The surface this nanobody covers is mostly helical, a stretch of nonpolar side chains interspersed with polar and charged ones. It belongs to an acyl carrier protein from Streptomyces.

Target sequence: MKLEEVVSDVIQIPVGEVDDNLGPVRDARWTSLKQMQLIIALEERYGTSFSRQDVRAMKTVGAVREVLRSKGVSAA

Starting nanobody: QLQLVESGGGLVQAGGSMRLSCAASGTSSPVLMGWHRQAPGKQRELVAKIVDPYTAYDDSVKGRFTISRDNTKNTVYLQMNSLKVEDTAVYYCAAWTEDDFDDPYWGQGTQVTVSS

A model of the two together, with the target as the first chain:
């Protein structure tokens, strides 16, 4: 499942609206609750764990992609 | 402020089952709750965590442990089945609030001992 599809499913934003600049600052539908749900969904989906520093860096979809890339995870 | 109180630990034979509970109380509402464990001579490690409906588990417990949560009581449970001697540890409840992802609240810990 592509990263955009995971974000769309968890945050409940249409996949066509999910781009690398999407995040909680840009879109109020991305609440703190949804952020925590997304973190857990990504850990389960990609078989990794996120540090506190990783979570703080996840301000947009693009930033999430970079964190996953830094962990050697392909999020295509 | 948030206070966490664990219960349910003790001694159990290998292959047995045990259920841990952790009640959260205070002026804050936890969003993410979970369980960590620390075996003798090892670092504290994640076991399971939950923000409904999403859960994540350590690979060593998948299929045997189930985390669940009663949000009306701010209580998290860990159902532990098919227990192994390797599951022996102090189990700690953890909770995160919206305002502080960096610094979870911890319970006092409850000892789980699995005998062969």

All structures and binding effects here are computed, not measured. Residues are numbered sequentially along each chain, not by an antibody scheme. Every mutation is in the binder, and each mutant is compared with its parent, the best design so far.

## Mutant 1: D102W

What does a bulky ring do in the CDR3 loop?

Result: D102W is predicted to leave binding about the same. Tryptophan keeps the backbone hydrogen bond to target R52 and packs against R52 and V55. That may offset losing the salt bridge to target R56 and binder F101's contact with V55.

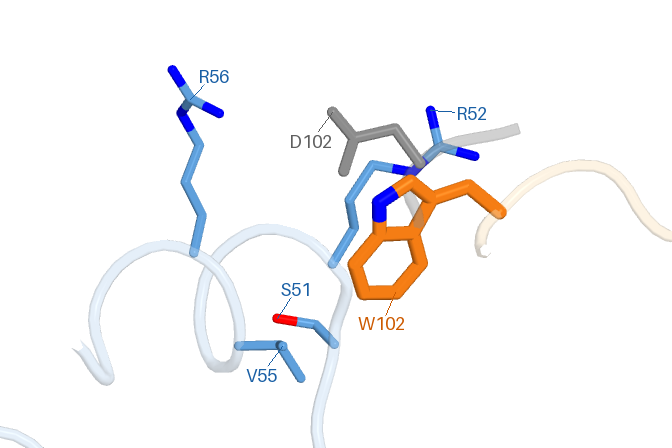
D102W beside target S51, R52, V55 and R56, with the old side chain gray, the new one orange and target residues blue. The close-ups each come from a single predicted structure, whose polar contacts are dashed; the text follows the consensus of the predictions, so the two can differ.

## Mutant 2: D102E

What about a longer acid there?

Result: Predicted binding holds steady with D102E. Glutamate reproduces aspartate's backbone hydrogen bond to target R52 and its salt bridge with R56.

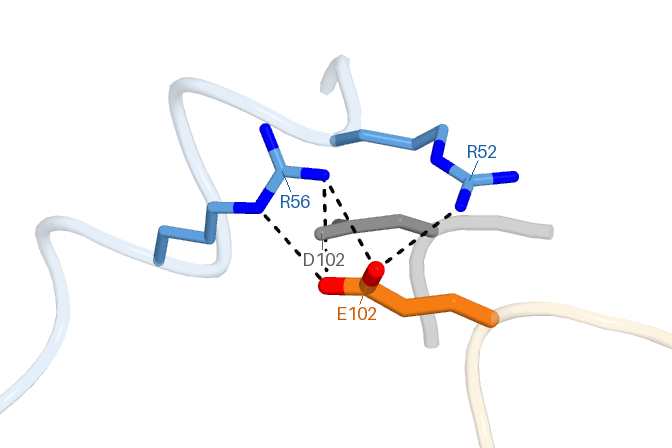
D102E with target R52 and R56.

## Mutant 3: T97I

Does a more hydrophobic residue matter earlier in CDR3?

Result: T97I makes no appreciable difference to predicted binding. Both side chains only graze target M36, though binder D99 gains a hydrogen bond to target S32.

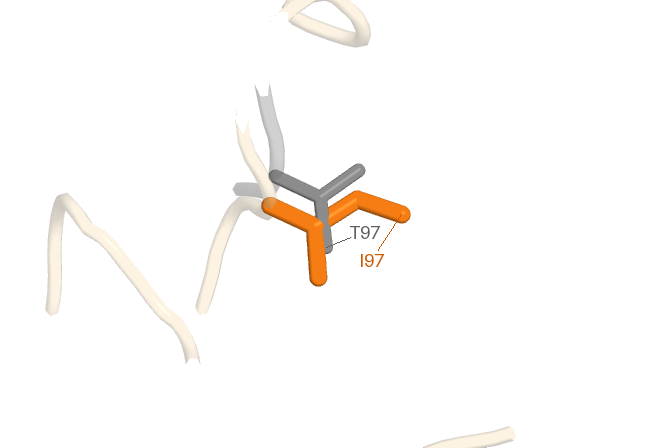
T97I, with no target residue near enough to draw.

## Mutant 4: P53R and D102W

How does the tryptophan fare alongside an arginine in CDR2?

Result: P53R with D102W is predicted to weaken binding, and the mutant cannot be placed reliably. D102W alone is neutral, which points to P53R. Proline hardly contacts target Q37, but its rigidity may shape the loop.

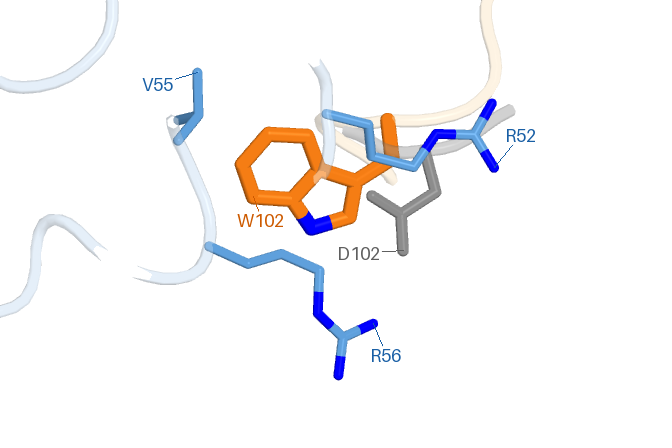
D102W near target R52, V55 and R56.

## Mutant 5: L32D and V51L

What happens with an acid in CDR1 and a larger side chain in CDR2?

Result: Together, L32D and V51L are predicted to weaken binding greatly, leaving no dependable pose. In the parent, L32 rests on target I40, and V51 on target M36 and Q37. A buried charge, crowding or both could be responsible.

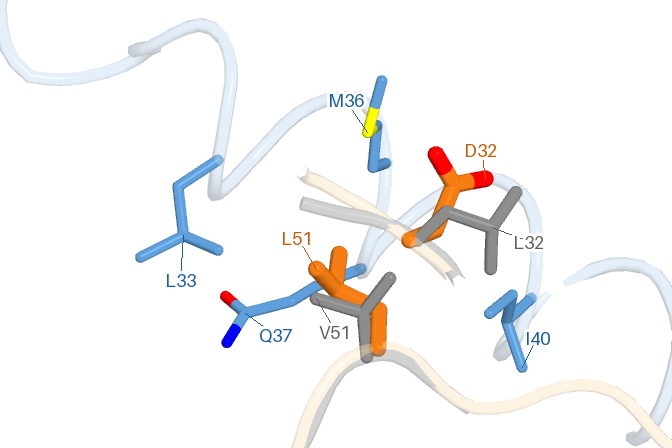
L32D and V51L overlaid on the parent's pose, with target L33, M36, Q37 and I40.

## Mutant 6: L32V and Y54V

What if two interface residues become valine?

Result: Predicted binding weakens sharply with L32V and Y54V, and the binding geometry becomes uncertain. Both original residues touch target I40, so shortening them may leave it poorly covered. Their effects cannot be separated here.

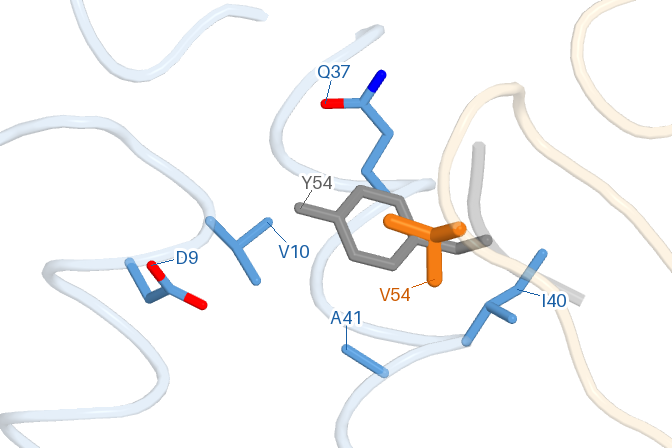
Y54V with target V10, Q37, I40 and A41.

## Mutant 7: Y54N

How does a small amide compare with the CDR2 tyrosine?

Result: Y54N alone is predicted to weaken binding severely. No trustworthy pose emerges, but the parent's ring spans target V10, Q37, I40 and A41, a largely nonpolar patch that asparagine is probably too small and polar to cover.

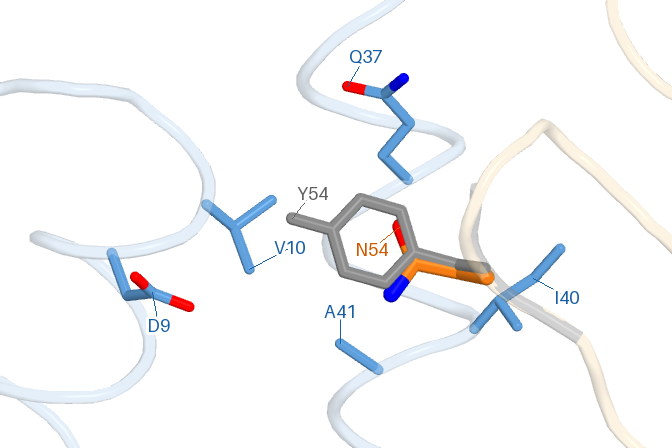
Y54N beside target V10, Q37, I40 and A41.

## Mutant 8: F101Y and D102E

What does a ring hydroxyl do next to glutamate in CDR3?

Result: F101Y with D102E leaves predicted binding essentially unchanged. The ring stays on target M36 but loses V55, while glutamate preserves the salt bridge to target R56.

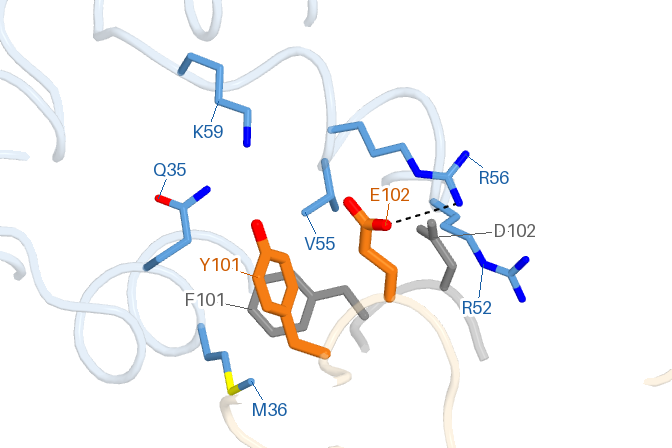
F101Y and D102E with target M36, R52, V55 and R56.

## Mutant 9: F101Y and D102S

And with serine as the neighbor?

Result: F101Y with D102S is predicted to strengthen binding, and this mutant becomes the parent. Tyrosine now nestles among target M36, I39, F50, R52 and V55 and hydrogen bonds to E43. Binder D99 also gains a hydrogen bond to target S32.

Serine gives up the salt bridge to target R56 and the backbone bond to R52. Since tyrosine makes few contacts beside glutamate, the smaller neighbor may let the loop settle differently.

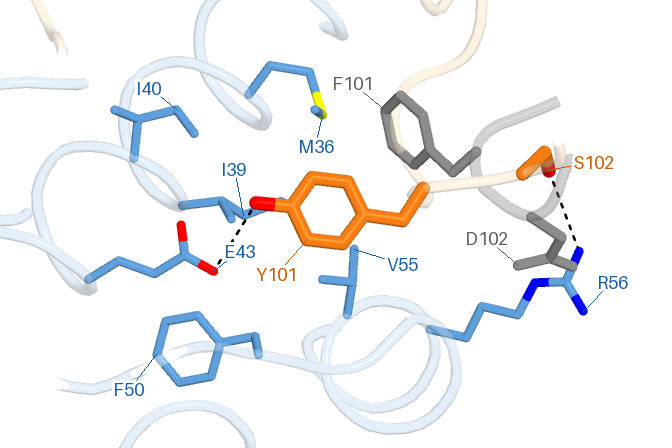
F101Y and D102S among target M36, I39, E43, F50, V55 and R56.

## Mutant 10: Y101F

What if phenylalanine returns while serine stays?

Result: Y101F is predicted to weaken binding greatly. The hydrogen bond to target E43 disappears, and the ring touches only S32 and M36. Binder V51 and D99 lose contacts too. The hydroxyl appears to anchor the ring, so serine alone does not account for the preceding gain.

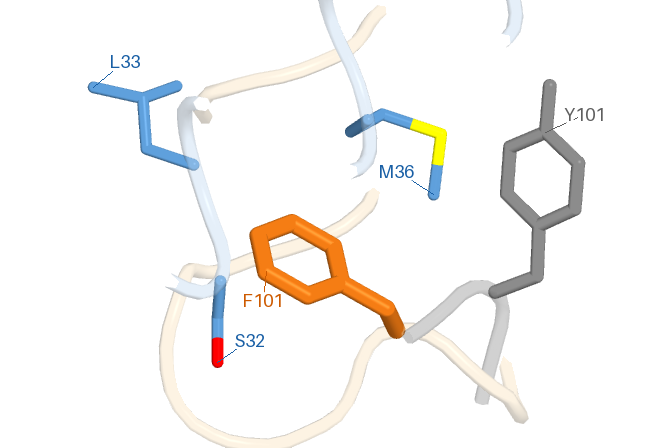
Y101F near target S32, L33 and M36, with the parent overlaid on the mutant's pose.

## Mutant 11: V31I

What does one extra carbon do in CDR1?

Result: V31I is predicted to strengthen binding and is carried forward. The parent's valine touches target M36, while isoleucine also reaches L33, plausibly burying more nonpolar surface.

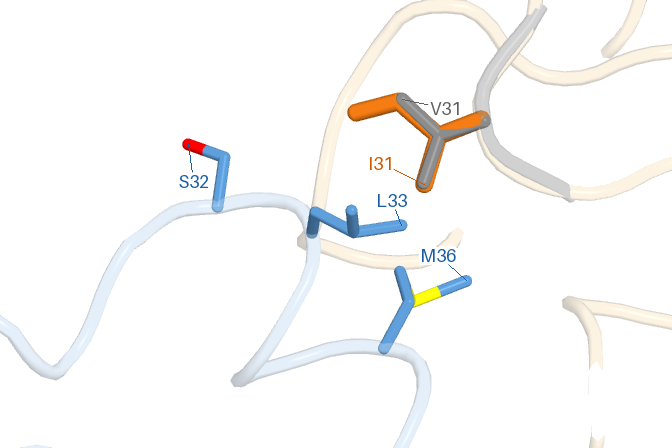
V31I with target S32, L33 and M36.

## Mutant 12: Y101W

How does a larger ring fare at position 101?

Result: Predicted binding is much weaker with Y101W. Tryptophan retains target M36 and V55 but loses I39, F50, R52 and the hydrogen bond to E43. Shape and hydroxyl placement seem to matter more than ring area.

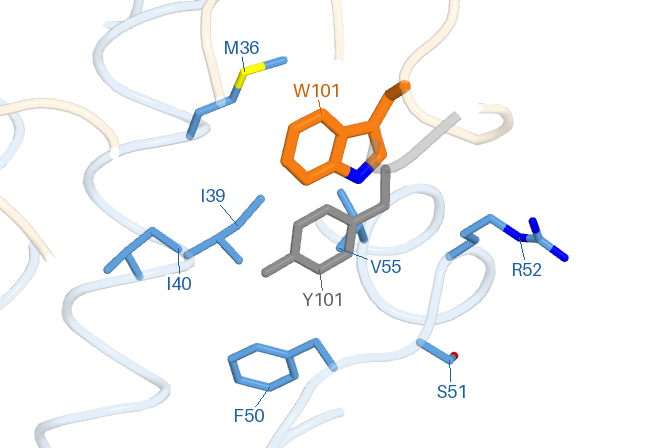
Y101W among target M36, I39, F50, R52 and V55.

## Mutant 13: Y101F

Does phenylalanine behave differently now that the binder carries I31?

Result: Y101F is again predicted to weaken binding sharply. The ring contacts target S32, Q35, M36 and V55, letting go of I39, F50, R52 and E43. A new hydrogen bond from binder S102 to target R56 does not compensate.

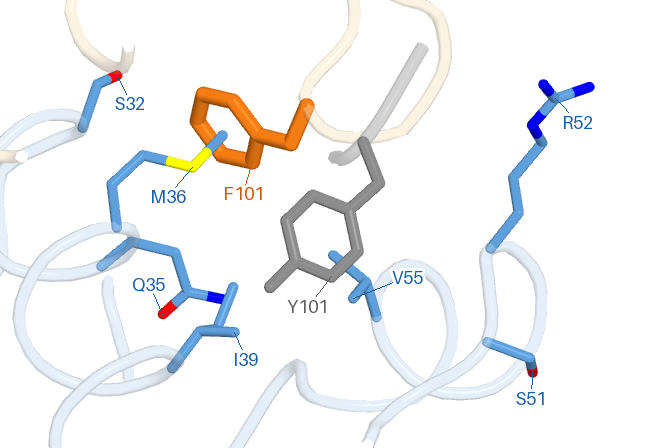
Y101F with target S32, Q35, M36, I39, R52 and V55.

## Mutant 14: S102W

What does tryptophan do at 102 with tyrosine next door?

Result: S102W is predicted to weaken binding greatly, despite packing on target R52 and V55 and restoring the backbone bond to R52. Binder D99 loses its contacts with target S32 and Q35, suggesting a shifted loop. Tryptophan is tolerated in the starting design, so the cost depends on context, and the contacts only partly explain it.

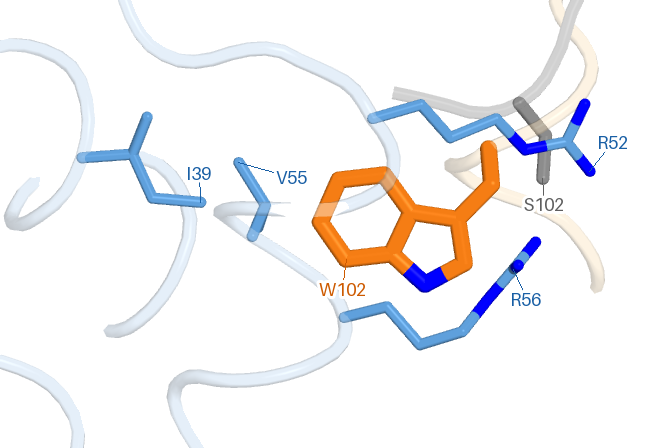
S102W beside target I39, R52, V55 and R56.

## Mutant 15: A56V

What happens when a CDR2 alanine gains two methyl groups?

Result: Predicted binding strengthens with A56V, which joins the parent. Alanine only brushes target I40 and E44, whereas valine packs against E43 and E44, probably using the nonpolar stems of these glutamates.

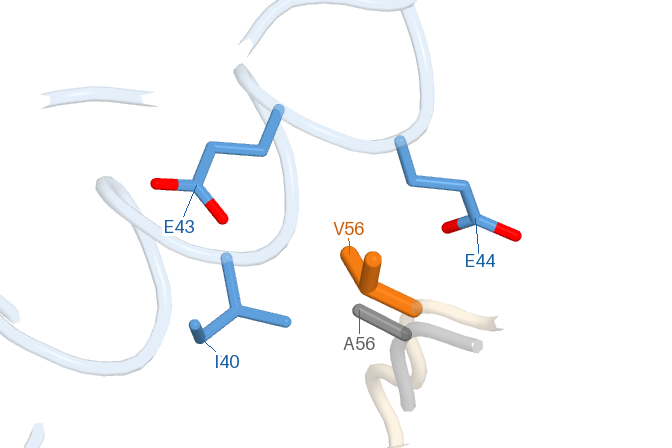
A56V with target I40, E43 and E44.

## Mutant 16: Y54D

How does an acid fare at position 54?

Result: Y54D is predicted to weaken binding drastically, with no reliable pose. It removes the ring covering target V10, Q37, I40 and A41. Repulsion from nearby target acids could contribute, but neutral asparagine also fares badly, making lost packing the simpler explanation.

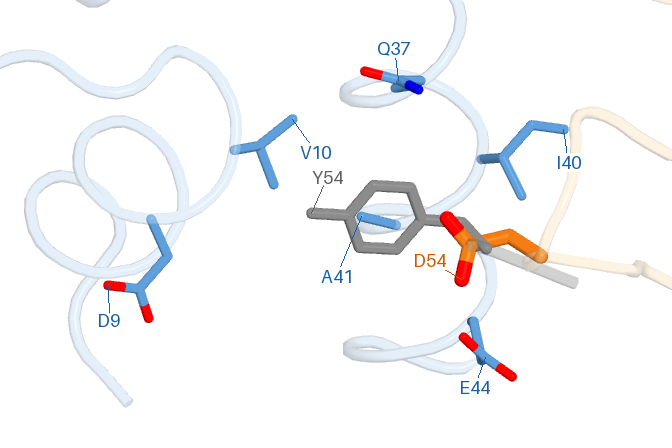
Y54D near target D9, V10, Q37, I40, A41 and E44.

## Mutant 17: K49R and S102R

What do arginines in CDR2 and CDR3 do together?

Result: K49R with S102R greatly weakens predicted binding and leaves the pose unresolved. The parent's lysine lies against target I40 and forms a salt bridge with E43. Arginine keeps the charge but may fit poorly, while at 102 it could repel target R52 and R56. Either mutation might be responsible.

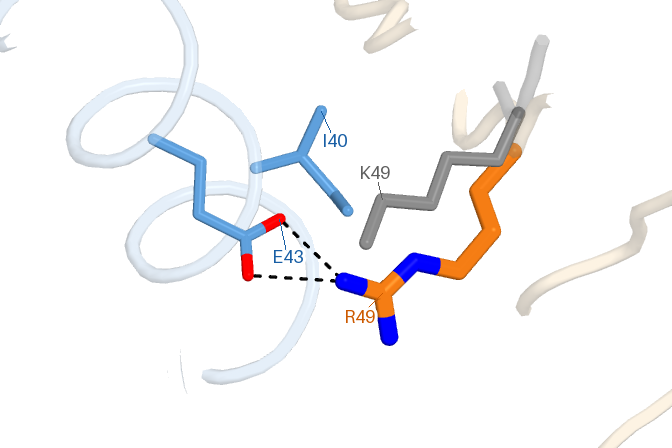
K49R with target I40 and E43.

## Mutant 18: D99S

What if serine replaces the CDR3 aspartate at 99?

Result: D99S is predicted to bind about as well as the parent, which is kept. Serine loses the hydrogen bond to target S32 but still touches S32 and Q35 and adds M36, so that bond appears dispensable.

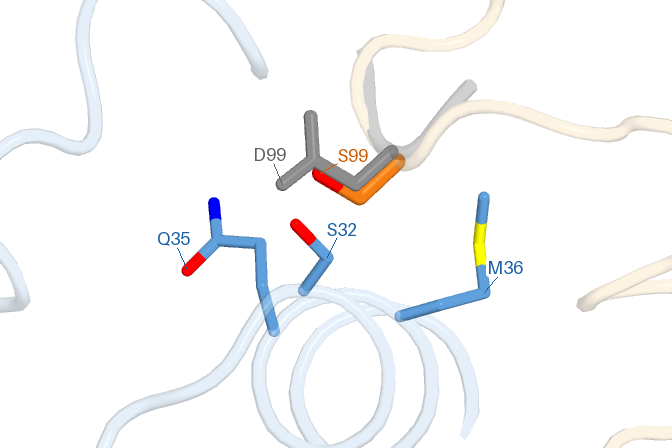
D99S beside target S32, Q35 and M36.

## What this target wants

The best design carries V31I, A56V, F101Y and D102S. It is predicted to bind far more strongly than the start, with a confidently modelled interface.

Final nanobody: QLQLVESGGGLVQAGGSMRLSCAASGTSSPILMGWHRQAPGKQRELVAKIVDPYTVYDDSVKGRFTISRDNTKNTVYLQMNSLKVEDTAVYYCAAWTEDDYSDPYWGQGTQVTVSS

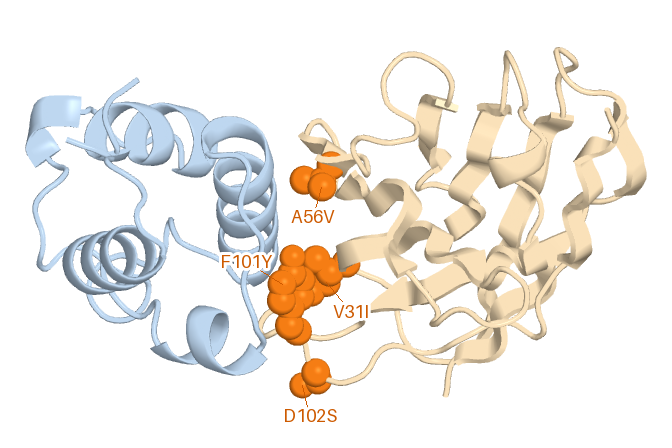
The final complex, with the target pale blue, the binder pale orange and side chains that differ from the start as orange spheres.

The predictions favor two binder tyrosines as anchors. Y54 covers the patch around target V10 and I40, while Y101 sits among target M36, I39, F50, R52 and V55 and hydrogen bonds to E43. Of the neighbors tried beside Y101, the small serine at 102 does best.

Branched nonpolar residues complete the core: binder I31, L32 and V51 cover target L33, M36 and I40 between them, and binder V56 leans on target E43 and E44. Modelled salt bridges join binder K49, D100 and D103 to target E43, R56 and R52 respectively, though none is tested alone.

The predictions argue against small polar residues at binder position 54, other rings at 101 and tryptophan beside Y101. Changes at 32, 49, 51 and 53 also call for caution, although that evidence comes only from double mutants.